# Mutating a helical minibinder against a bacterial DUF6933 protein

The starting design is a 63-residue minibinder with two helices joined by a loop, and its target is a bacterial DUF6933 domain-containing protein.

Target sequence: MTTLRCTKRLLRRLRVPDEFAASPPTTLLGDWYANILFSRPQQLVLCMSERTLLPVVVLAKELDTLPLRLAAGSREILDRIGVPQGLIESETREMAQLAYGPTRSKRVLGSMNDFMFQLSWLLNERPGLSLLEMSVHIAETPCSPLRRKNPKRFTLELFRSGLSGVREIH

Starting design: DDDDREEIRYYIREFRSMIKRYEKIQREIKNDPNYEGKEKDLRVLDRLLRQFRRYLAIFLALQ

This is the structural model for those sequences.
């Protein structure tokens, strides 16, 4: 179970009602934040883990399949950064139970906004990159909320330590 | 036209803010003798800062 916490702009495009009561996440990556980038020729959605800031870039087409594409993109990037397949399968199985909701943390929104600018930059400067390659590129950014670790390293350490709340995450 | 100028000023403020934050992270990494992967992460930050400074210059020229 996870909640995809979308900006108001993205919620309008999804045409879903606000979630009334989101359950706590059962996933190691926690809830996700998402925003739409009105890029050309294809619009994109940046999804970002609330816990590790792990980015997953997906196309903004056929938004009714957004949960499936987030899970697939998460599988791809978790495999690329070296998370064992058994943990990937467990994580993406739990992500299949997805609810929509509004954003809530300004700190997490600020980190997502920084990554939105990087995504725009990559589209202009590196147009040959795949969605996965763009996601990996952003995931290598050192971040203050992660004590200067990047999302790739922080995510890998989280999965290697097992469950959220292990002492190495505080 | 006034909306365009406000949008340009918004991006100038955002890029200045990002540059300051990433410069701070860069200094903290440079000054940490125990930082793992220092050279690689400093190259990432150098690339990002060059691009953000380039975009800032573009938006300043549009002002």

The binder's first helix lays Y11, F15 and M18 against the target's F117, while Y22 hydrogen-bonds to D114. Further along, binder residues I25, I29, D41 and L45 gather around P142 in a target loop. The second helix also sets L48 against the target's Q118 and T141, and Q51 and Y55 against W121. Throughout, residues numbered above 100 belong to the target.

Every structure and binding effect described here is a computed prediction, not a measurement. Each mutant is built on the working design, the best one so far, and compared with it.

## F52Y

What does a hydroxyl add to F52, on the binder's second helix? F52Y is predicted to improve binding greatly. The phenylalanine has no steady contact with the target, whereas the tyrosine hydrogen-bonds to D114 and packs against F117 and W121. The hydroxyl probably anchors the ring beside these aromatic neighbors. Binder V44 also picks up P142, although the first helix loses some contacts, including the R21 salt bridge to D114. This mutant becomes the working design.

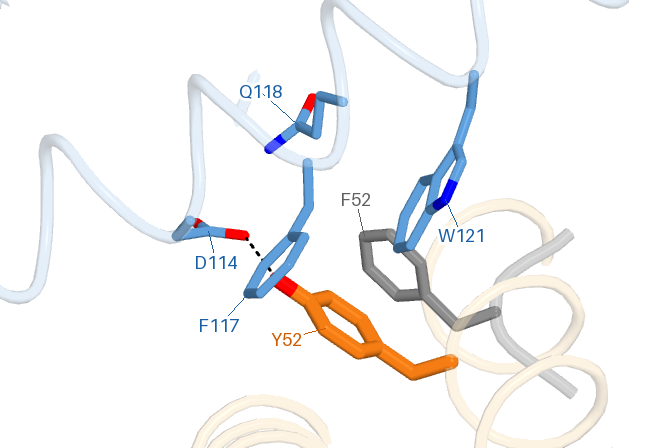
F52Y with target residues D114, F117, Q118 and W121 in blue, the old side chain in gray and the new one in orange. The close-ups each come from a single predicted structure, whose polar contacts are dashed; the text goes by what most predictions agree on, which may be fewer bonds.

## L48Y

How does tyrosine fare one turn away, at position 48? L48Y is far inferior by the score. The leucine rests against the target's Q118, but the mutant cannot be placed on the target with confidence. A rigid ring may be too bulky here, though there are no reliable contacts to confirm that. Leucine stays.

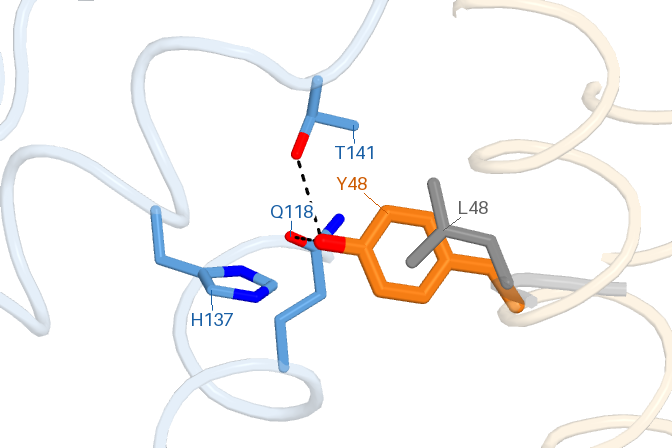
L48Y with target residues Q118, H137 and T141.

## Q51Y

And tyrosine at position 51 of the same helix? Q51Y leaves predicted binding about the same. Both side chains pack against the target's W121, but only glutamine hydrogen-bonds to E125. That bond appears dispensable, or the ring makes up for it. The working design keeps Q51.

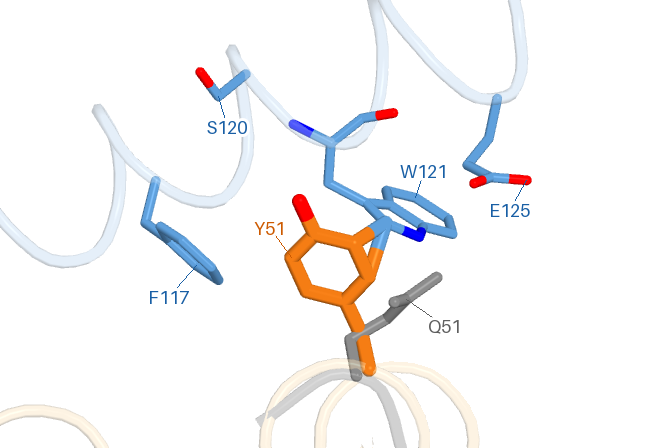
Q51Y with target residues F117, S120, W121 and E125.

## L48P+Y52F

What happens when the second helix takes a proline and position 52 reverts to phenylalanine? L48P+Y52F is predicted to destabilize the complex severely. No trustworthy arrangement emerges to compare with L48 lying on Q118 and Y52 bonding to D114. Proline tends to disrupt helices, and the reversion removes a useful hydroxyl, so both could contribute. Neither is kept.

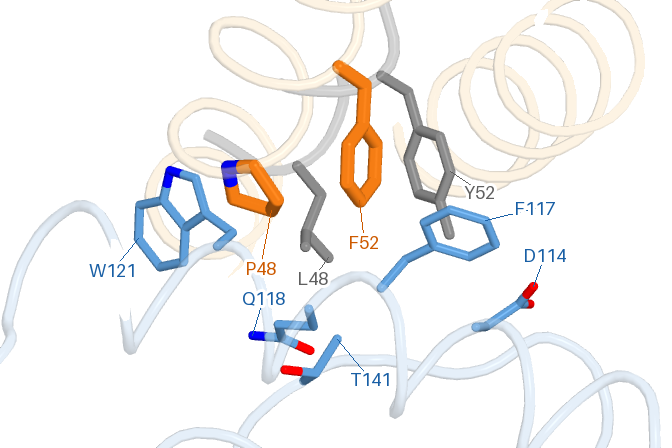
L48P+Y52F with target residues D114, F117, Q118, W121 and T141.

## V44Y

What does a large ring do at position 44, earlier in the second helix? V44Y is predicted to impair binding badly. Valine touches only the target's P142. Tyrosine adds packing on H137 and T141, plus hydrogen bonds to Q118, T141 and the H137 backbone. However, binder Y52 loses F117 and Q51 loses its bond to E125. The ring may make its many contacts at the expense of the fit further along the helix. Valine remains.

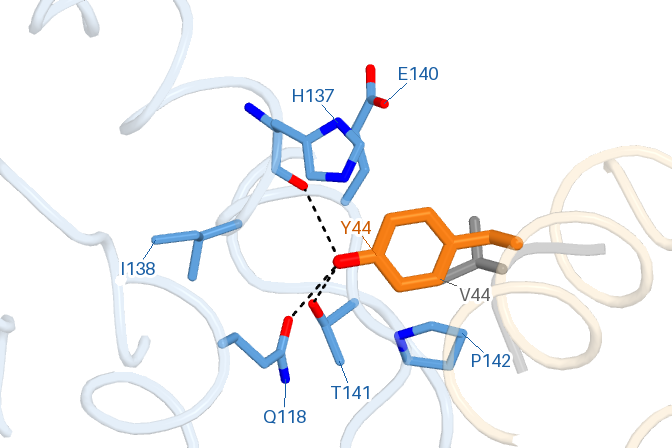
V44Y with target residues Q118, H137, T141 and P142.

## Y22K+D41N

What comes of changing the charge on both helices? Y22K+D41N is inferior by the score. K22 forms a salt bridge with the target's D114, replacing the tyrosine's hydrogen bond and its packing on D114 and T141. N41 keeps the aspartate's contact with P142 and adds a hydrogen bond to N150, while binder Y52 loses F117. Lost aromatic packing could outweigh the new polar contacts, but the two mutations cannot be separated. Both are dropped.

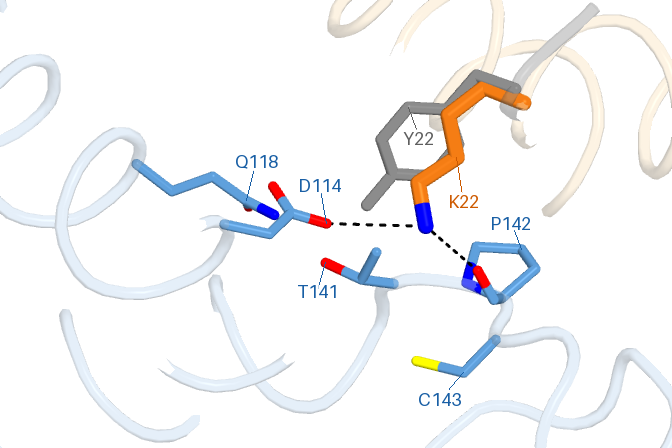
Y22K with target residues D114, Q118, T141 and P142.

## E36A

Does the glutamate in the binder's loop matter? E36A makes no appreciable difference to the score. E36 hydrogen-bonds to the target's R153 through its backbone, while alanine only grazes that residue. This loop contact seems to contribute little, and the working design is unchanged.

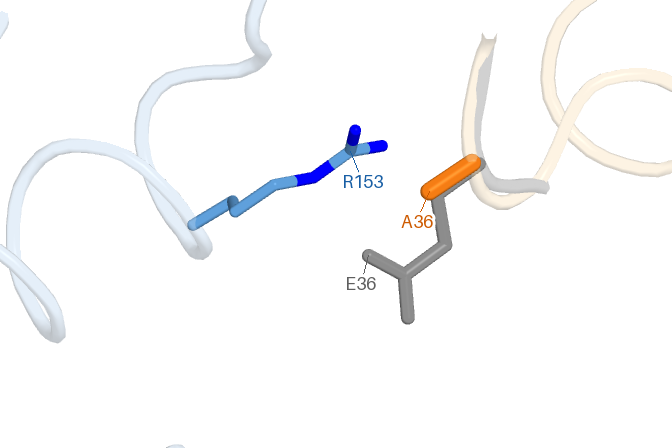
E36A with target residue R153.

## E14R+Y35Q

How about arginine on the first helix and glutamine in the loop? With E14R+Y35Q, the predicted stability of the complex hardly moves. R14 lies against the target's F117, where E14 has no steady contact, and Q35 preserves the tyrosine's hydrogen bond to the R148 backbone. Binder Y11 and F15 gain W121, but Y22 lets go of D114. Gains and losses may simply cancel, and the pair is not adopted.

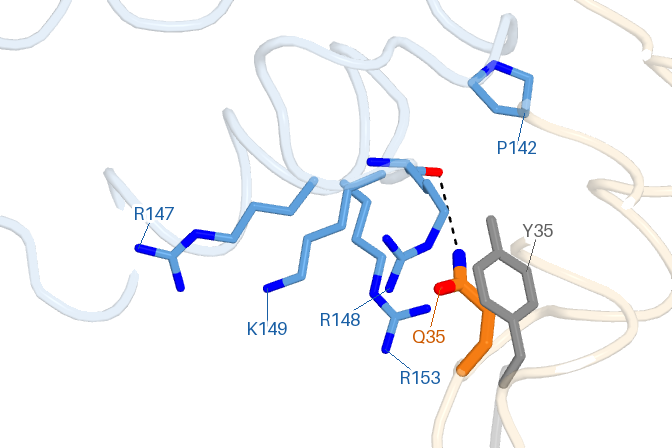
Y35Q with target residues P142, R147, R148, K149 and R153.

## I25A+Q51R

What follows from alanine on the first helix and arginine on the second? I25A+Q51R is predicted to destabilize the complex. I25 covers the target's P142, C143, S144 and R148, whereas alanine just brushes the last two. R51 stays on W121 and turns the hydrogen bond to E125 into a salt bridge. Lost packing on the target loop is a plausible cause, though arginine may share the blame. Neither mutation carries forward.

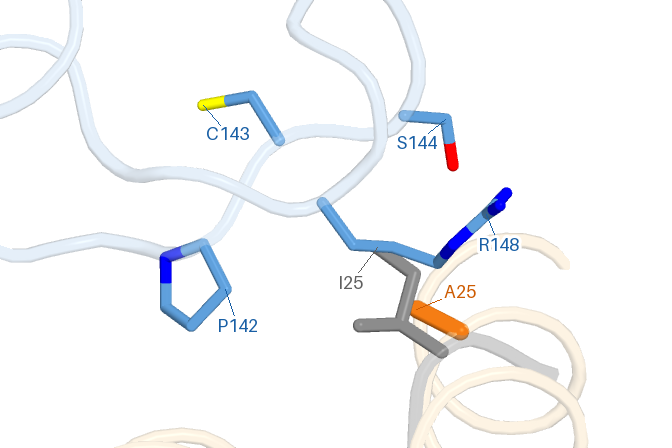
I25A with target residues P142, C143, S144 and R148.

## I29G

What if position 29, late in the first helix, has no side chain? I29G is about level with the working design by the score. The isoleucine only skims the target's P142 and R148, so there is little packing to lose, and glycine still skims R148. The hydrogen bond from binder Y35 to the R148 backbone also disappears without evident cost. I29 stays.

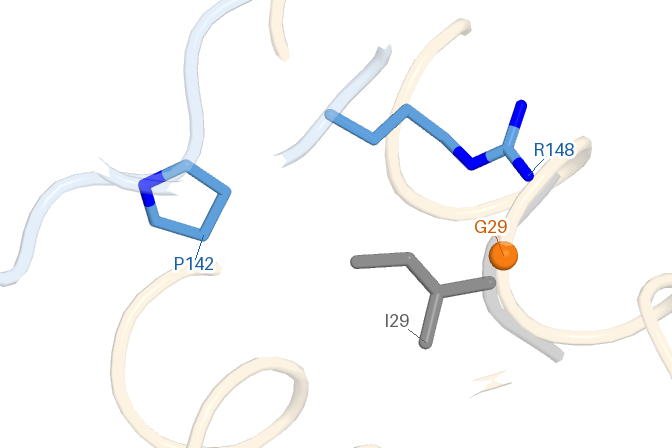
I29G with target residues P142 and R148.

## I25V

How does position 25 respond to losing a single carbon? I25V is predicted to leave binding essentially unchanged. Valine holds on to the target's S144 and R148 but gives up P142 and C143. Binder I29 now packs on P142 and R148, which may compensate for the shorter side chain. The working design retains isoleucine.

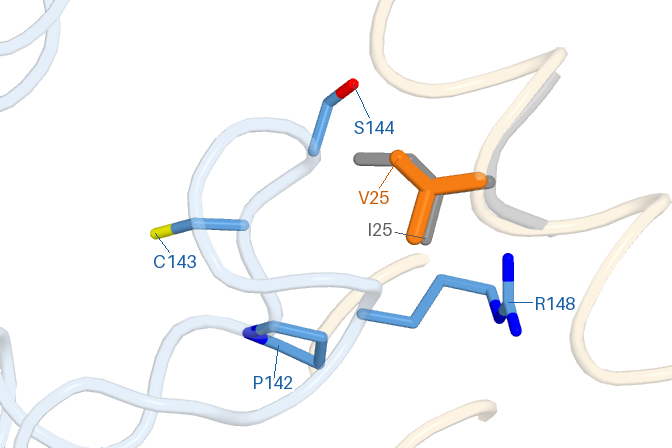
I25V with target residues P142, C143, S144 and R148.

## L45Y+Q51M

What do tyrosine and methionine do together on the second helix? L45Y+Q51M brings a large predicted loss of binding. Y45 still meets the target's P142, as leucine does, and M51 spreads over F117, Q118 and W121 without the glutamine's bond to E125. The whole binder shifts, with Y22 losing its packing on D114 and T141, and I25 losing P142. Either mutation could be pulling the first helix out of place, and both are discarded.

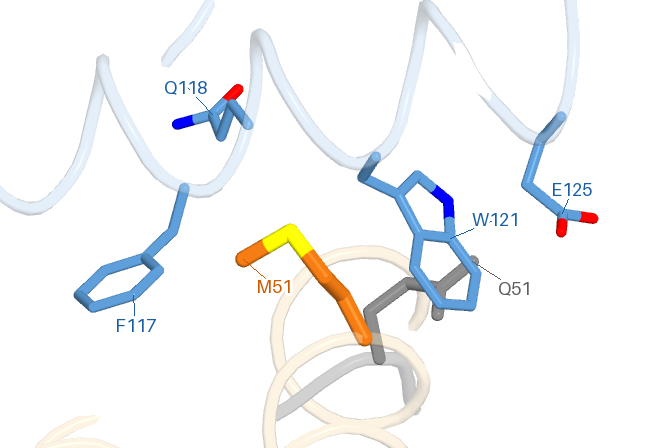
Q51M with target residues F117, Q118, W121 and E125.

## Q51F+R54K

And phenylalanine at 51, with lysine a turn later? Q51F+R54K is neither superior nor inferior by the score. F51 packs on the target's W121 and E125, giving up the glutamine's hydrogen bond. Position 54 makes only glancing contact with E125 as either arginine or lysine. As with Q51Y, a ring seems acceptable here but offers no advantage, so the working design stands.

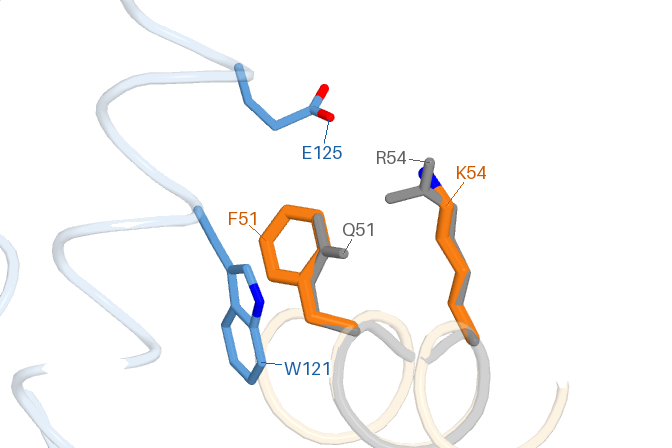
Q51F+R54K with target residues W121 and E125.

## Y35H+Y55K

What happens when tyrosines in the loop and second helix are both replaced? Y35H+Y55K is predicted to stabilize the complex. H35 packs against the target's R148 instead of bonding to its backbone, and K55 lies on W121 as the tyrosine does, presumably using its hydrocarbon stem. Binder F15 gains W121 and I29 gains R148, although E36 comes near the like-charged E157. The added packing may explain the gain, but neither mutation can be credited alone. The pair joins Y52 in the working design.

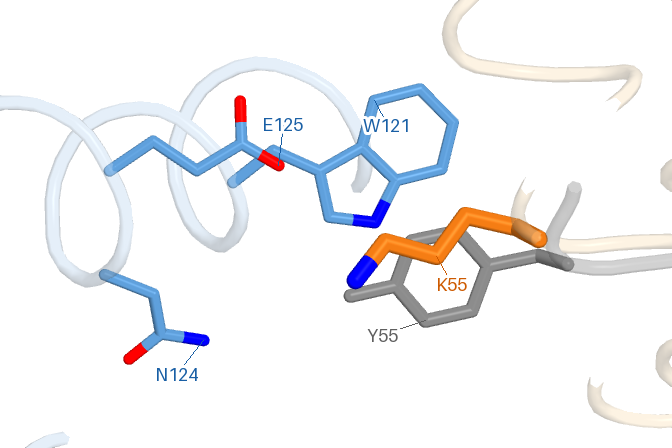
Y55K with target residues W121, N124 and E125.

## Y22K+D41N with H35 and K55 in place

How does this earlier pair behave in the updated working design? Here Y22K+D41N is predicted to impair binding severely. K22 again trades the tyrosine's packing and hydrogen bond for a salt bridge to the target's D114, while N41 touches P142 without bonding to N150. Binder Y52 loses F117 once more, and both Q51 and R54 lose their polar links to E125. These wider losses may account for the larger penalty. Y22 and D41 remain.

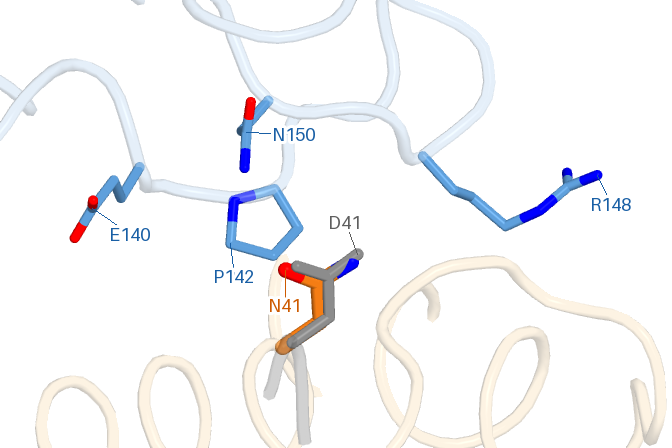
D41N with target residues E140, P142, R148 and N150.

## R47N

What does a short, neutral side chain do at position 47 of the second helix? R47N comes out inferior by the score. Arginine both packs against and hydrogen-bonds to the target's H137, while asparagine makes no steady contact, probably for lack of reach. The bonds from binder Y52 to D114 and Q51 to E125 also vanish, despite a restored salt bridge between R21 and D114. Arginine is kept.

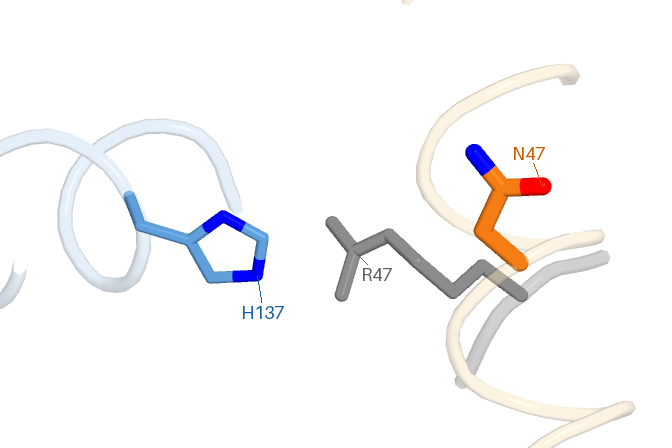
R47N with target residue H137.

## The final design and what the target wants

The best design is F52Y+Y35H+Y55K. It is far superior to the starting design by the score, and its interface is predicted with confidence.

Final design: DDDDREEIRYYIREFRSMIKRYEKIQREIKNDPNHEGKEKDLRVLDRLLRQYRRKLAIFLALQ

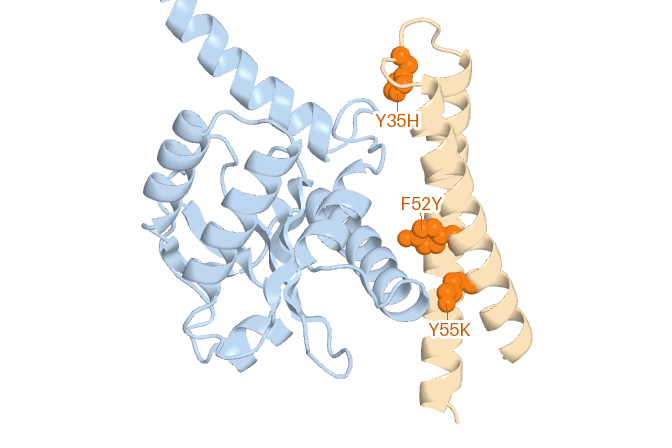
The final complex, with the target in pale blue, the binder in pale orange and the side chains changed by Y35H, F52Y and Y55K as orange spheres.

The predictions favor a binder that covers the target's F117 and W121 while offering a hydrogen bond to D114. Tyrosine at binder position 52 does both, and is the clearest single gain. Y11 and F15 add aromatic packing, and Y22 links D114 to T141, though its replacement is only tested alongside D41N.

Along the second helix, the models prefer compact hydrophobic residues, valine at 44 against P142 and leucine at 48 against Q118, with a long arginine at 47 to reach H137. On the target's loop, either isoleucine or valine suits binder position 25. H35 against R148 and K55 against W121 are favored as a pair. Binder positions 29 and 36 tolerate trimming, and 51 accepts an aromatic ring.

The changes to avoid are tyrosine at 44 or 48, asparagine at 47, and the combinations L48P+Y52F, Y22K+D41N, I25A+Q51R and L45Y+Q51M. On this surface, the predictions favor keeping both helices seated over adding a hydrogen bond or salt bridge at the cost of existing packing.